Client: The site on this target, a polyketide cyclase from Actinomycetota, has a lone aromatic residue, a phenylalanine in a loop beside an aspartate.

The target sequence is: MWEYEHSVETTATPEALWHHWSTVAQWPEWNEGVEKIEIDGPFQAGSVFTMTPPGDEPLRMRLTEVVPGKLFTDEMDAGDFVVRTVHSLEPVTPGTTRVTYRTEISGPAAEQVGPQIGPAITADFPDVVAALVRRAEG

The starting minibinder, 70 residues long, is: SREEAYRALMETIDVLLEALRRAKERGDEEGSSNLAHIIVAFARAYLKLHGMEDLEDAVIREARRRIRAV

Consultant: That is the target's Phe81, next to Asp80. The binder's first two helices lie across this loop and neighbouring parts of the target. Every structure and binding effect here comes from computation, not from an experiment.

Client: Is the binder's Leu49Pro mutant stronger or weaker than the start?

Consultant: Neither, it is predicted to be about on par. Leu49, in helix 2, rests on the target's Ala120, while proline makes no lasting contact. That contact seems dispensable, and the start remains our working design.

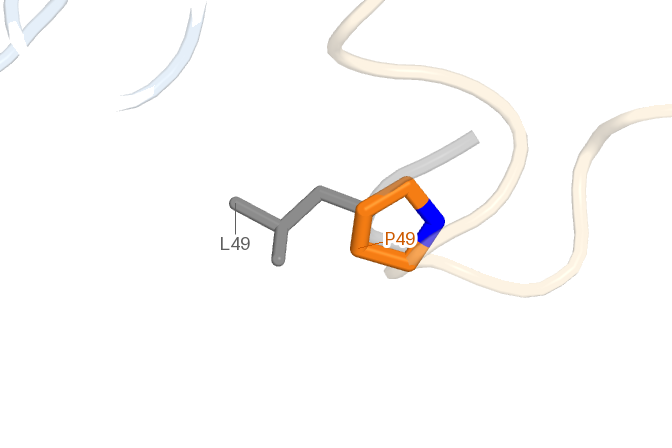
Leu49Pro, with the old binder laid onto the new pose, the old side chain gray and the new orange; target residues, blue in close-ups, are too distant to appear. Throughout, dashed lines are the polar contacts of just the one model drawn; the description keeps to bonds found in a majority of the models.

Client: Does Thr12Tyr bind less well than the working design?

Consultant: Yes, less well, by prediction. Both side chains meet the target's Gln116 from helix 1. The ring finds no additional partner, and may be awkward to accommodate there.

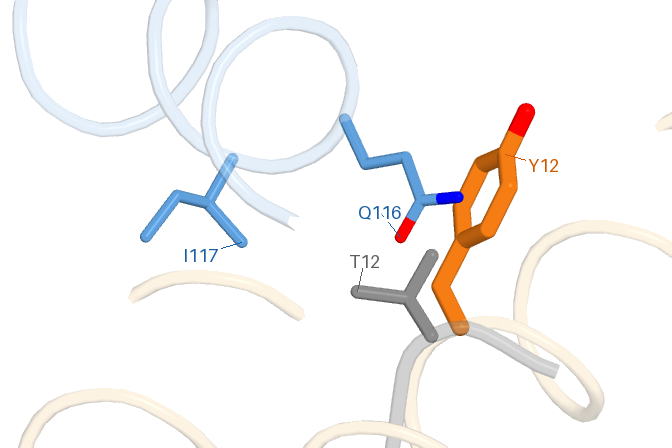
Thr12Tyr beside target Gln116 and Ile117.

Client: What does Arg22Met do to binding?

Consultant: Nothing, as modelled. Arg22, in helix 1, forms a salt bridge with the target's Asp80, and methionine has no stable partner. The bridge appears expendable, perhaps because the binder's Arg26 also pairs with Asp80.

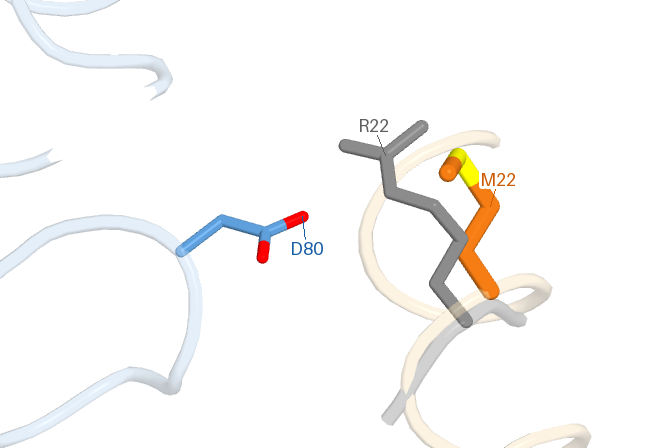
Arg22Met beside target Asp80.

Client: Is Arg26Glu with Ala45Ile stronger or weaker?

Consultant: Weaker, in the prediction. On helix 1, Glu26 replaces the bridge to the target's Asp80 with a like charge. On helix 2, Ile45 touches the target's Ala120 as alanine does, but with more bulk. Repulsion or crowding could be responsible, and this mutant can't separate them.

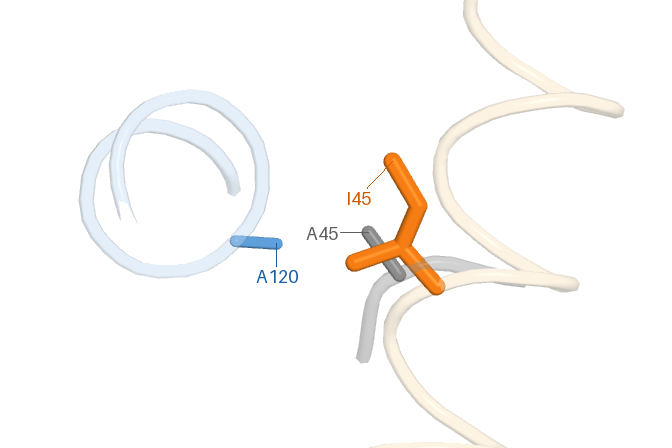
Ala45Ile against target Ala120.

Client: Does Arg22Gln with Phe42Met bind less well?

Consultant: Yes, far less well, as computed. Gln22 only grazes the target's Asp80, and the binder's Arg26 loses its bridge there too. Met42, in helix 2, keeps phenylalanine's partners, target Ile117 and Ala120, but the binder's Leu16 parts from Ile117. Since Arg22Met is tolerated, I suspect the missing ring, though neither swap is isolated.

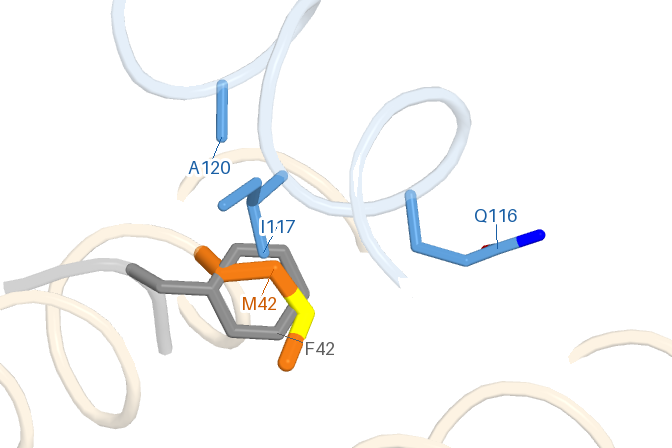
Phe42Met with target Gln116, Ile117 and Ala120.

Client: Give me a verdict on the effect of Ile38Glu with Arg64Lys.

Consultant: Decline, the prediction says. Ile38, in helix 2, nestles against the target's Met76 and Phe81, and glutamate retains only Met76. In helix 3, lysine drops arginine's salt bridge to the target's Glu57. A charge in a greasy patch is plausibly costly, but both swaps may contribute.

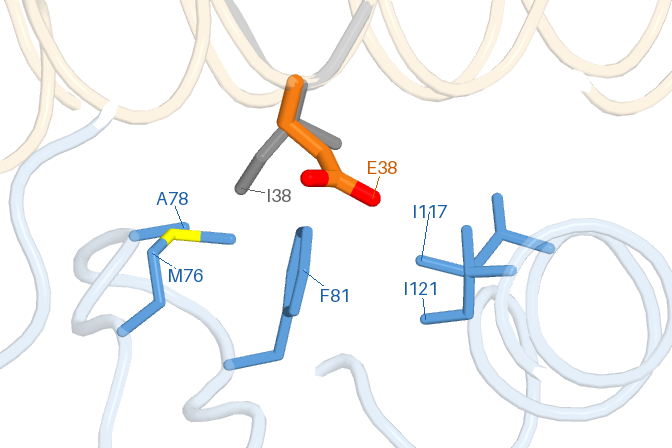
Ile38Glu among target Met76, Ala78, Phe81, Ile117 and Ile121.

Client: Is Thr12Asn a stronger or weaker binder?

Consultant: Weaker, as modelled. Asparagine stays against the target's Gln116 and adds a hydrogen bond to it, while the binder's Arg64 loses its bridge to target Glu57. The local contacts don't explain the decline.

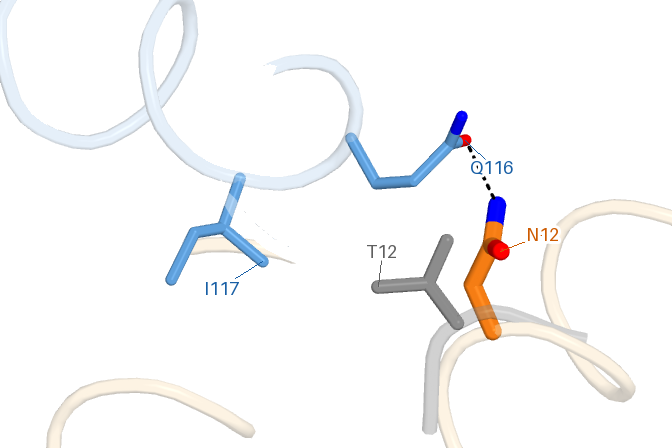
Thr12Asn beside target Gln116 and Ile117.

Client: Does His37Ser bind less well?

Consultant: No, it is predicted to bind better, and it becomes the working design. From helix 2, serine keeps histidine's contacts with the target's Glu57, Leu59 and Pro58 backbone. Elsewhere, the binder's Glu30 and Asn34 gain a salt bridge and a backbone hydrogen bond with target Arg60, though contacts with target Val113 and between binder Arg64 and target Glu57 lapse. A smaller side chain may let the helix settle more comfortably.

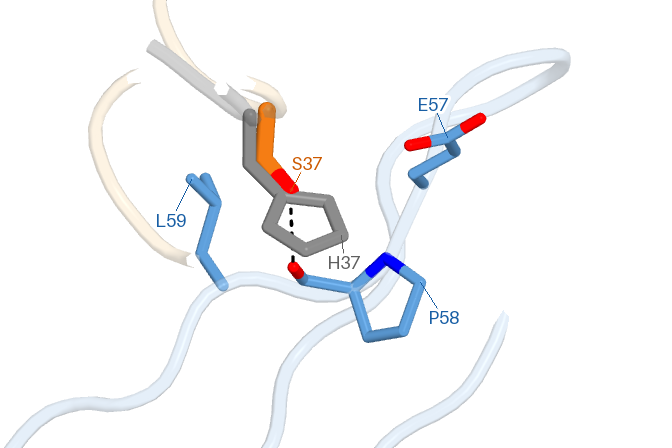
His37Ser with target Glu57, Pro58 and Leu59.

Client: How would you sum up Leu16Val on that background?

Consultant: Decline, and a large one in predicted binding. Leu16 reaches from helix 1 to the target's Phe81 and Ile117. Valine loses Phe81 and merely brushes Ile117, so it looks too short.

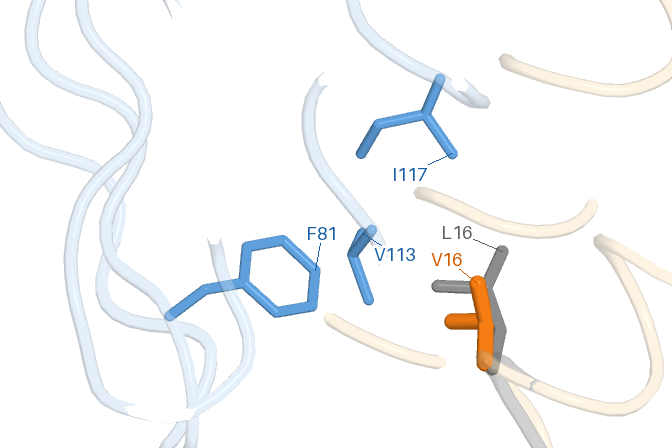
Leu16Val facing target Phe81, Val113 and Ile117.

Client: Is Leu16Ile stronger or weaker than the working design?

Consultant: Far weaker, by computation. Isoleucine keeps the target's Ile117 but also misses Phe81. It matches leucine in size, yet branches next to the backbone as valine does, which suggests that reaching the ring takes leucine's shape.

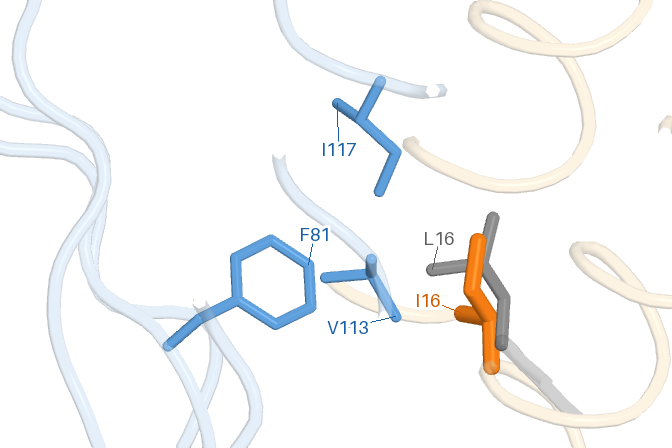
Leu16Ile facing target Phe81, Val113 and Ile117.

Client: Does Leu35Phe bind less well?

Consultant: Yes, much less well, in the model. Both residues sit against the target's Ala78 and Phe81 from helix 2, so the partners alone don't account for it. The rigid ring may fit poorly in a space that suits leucine.

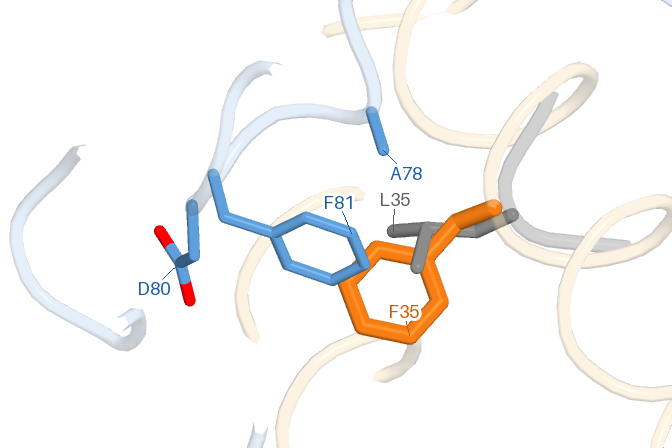
Leu35Phe with target Ala78, Asp80 and Phe81.

Client: What consequence does Arg26Asn have for binding?

Consultant: None is predicted. Asparagine gives up the bridge to the target's Asp80 and finds no steady replacement. Surface salt bridges often add little because water competes for both charges, which may apply here.

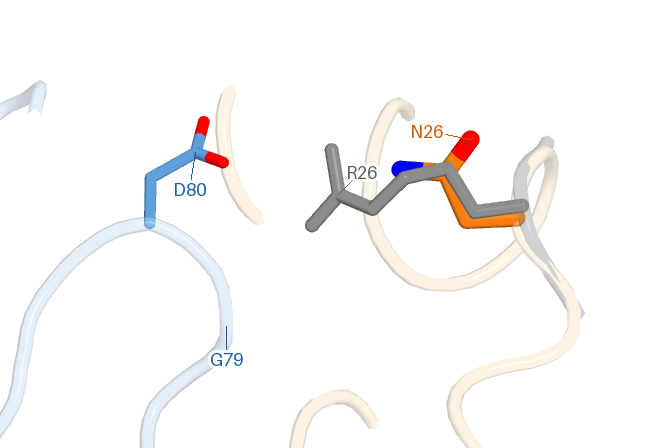
Arg26Asn near target Gly79 and Asp80.

Client: Is Glu30His with Asn34Phe stronger or weaker?

Consultant: Far weaker, as predicted. Both sit in helix 2. His30 still touches the target's Arg60 but loses the salt bridges to it and Arg62. Phe34 lies against target Met76, Ala78, Phe81 and Val83, forfeiting hydrogen bonds to the backbone of target Arg60 and Asp77. The binder's Leu16 also loses target Ile117. Extra nonpolar contact apparently can't repay these losses, though neither swap can be singled out.

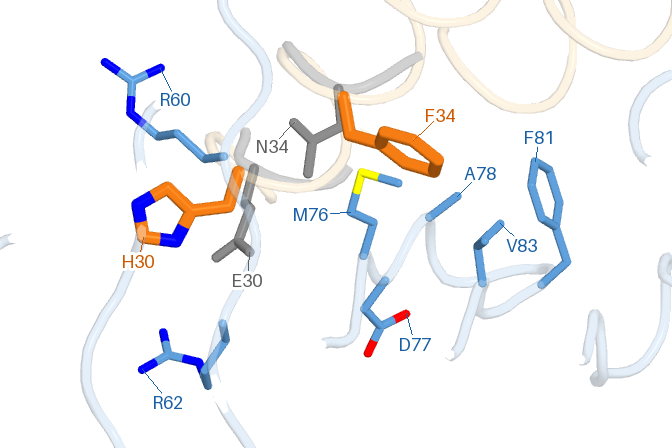
Glu30His and Asn34Phe with target residues including Arg60, Arg62, Met76, Asp77 and Phe81.

Client: Does Arg26Glu alone bind less well?

Consultant: No, just as well, by prediction. The bridge to the target's Asp80 goes, and glutamate holds no lasting contact. That casts suspicion on Ala45Ile in the earlier pair, although the background differs and Glu26 lies close to Asp80 there. The working design keeps Arg26.

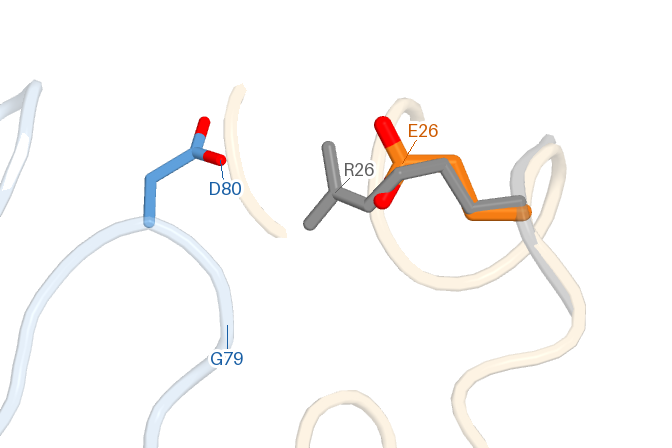
Arg26Glu near target Gly79 and Asp80.

Client: What is your word for Ala19Leu with Ile38Phe?

Consultant: Improvement, in computed binding, and both swaps join the working design. In helix 1, Ala19 hardly reaches the target's Asp80, whereas leucine meets Asp80, Phe81 and Ala109. Phe38 keeps target Met76 and Phe81 and extends to Ile117 and Ile121. The binder's Arg64 regains its bridge, while its Arg22 bridge and Thr12 hydrogen bond disappear. Fuller packing around Phe81 is the likely reason, with credit belonging to the pair.

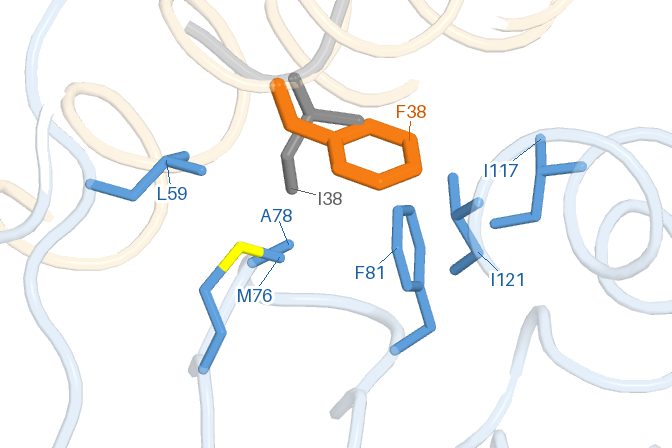
Ile38Phe among target Leu59, Met76, Ala78, Phe81, Ile117 and Ile121.

Client: Is Ala41Met stronger or weaker than that design?

Consultant: Neither, it is modelled as about level. Ala41, in helix 2, skims the target's Pro53 and Asp56, and methionine lies against its Pro53 and Ile121. The added contact brings no evident gain, so alanine stays.

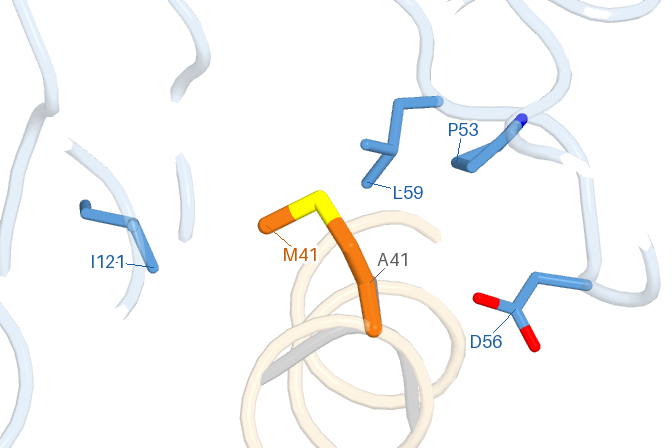
Ala41Met with target Pro53, Asp56, Leu59 and Ile121.

Client: Does Ser37Asn with Arg64Ile bind less well?

Consultant: No, it is expected to bind about as well. Asn37 keeps the target's Glu57 and the Pro58 backbone bond but loses Leu59. Ile64 gives up arginine's bridge to target Glu57 and its hydrogen bond to the Gly55 backbone. These contacts seem dispensable, unless the swaps offset each other. Neither is carried forward.

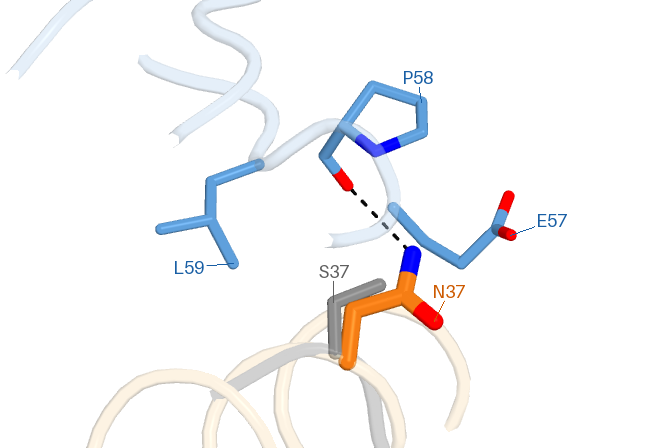
Ser37Asn with target Glu57, Pro58 and Leu59.

Client: Which design comes out best overall?

Consultant: The one carrying Ala19Leu, His37Ser and Ile38Phe, predicted to bind far better than the start, with a confidently modelled interface.

Its sequence is: SREEAYRALMETIDVLLELLRRAKERGDEEGSSNLASFIVAFARAYLKLHGMEDLEDAVIREARRRIRAV

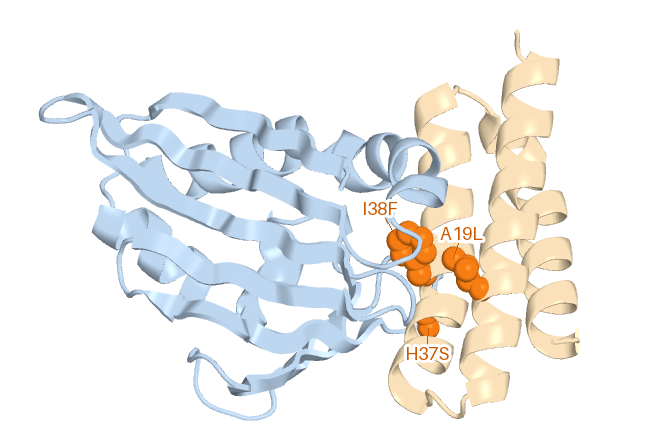
The whole final complex, target pale blue and binder pale orange, with Ala19Leu, His37Ser and Ile38Phe as orange spheres.

Client: So what does this target want from a binder?

Consultant: The predictions favor a closely fitted hydrophobic cluster around the target's Phe81 and Ile117. On the binder, that means leucines at 16 and 35, Leu19 together with Phe38, and probably phenylalanine at 42. Shape matters as well as greasiness, so they argue against valine or isoleucine at 16, phenylalanine at 35 and, less certainly, a charge at 38 or bulk at 45.

Around the cluster, they favor polar binder residues: threonine over tyrosine or asparagine at 12, serine over histidine at 37, and Glu30 with Asn34 to engage the target's Arg60, Arg62 and nearby backbone. Avoid trading that pair for rings. Binder positions 22, 26, 41, 49 and perhaps 64 look more forgiving, so the priority is the packing around Phe81 and the polar contacts beside it.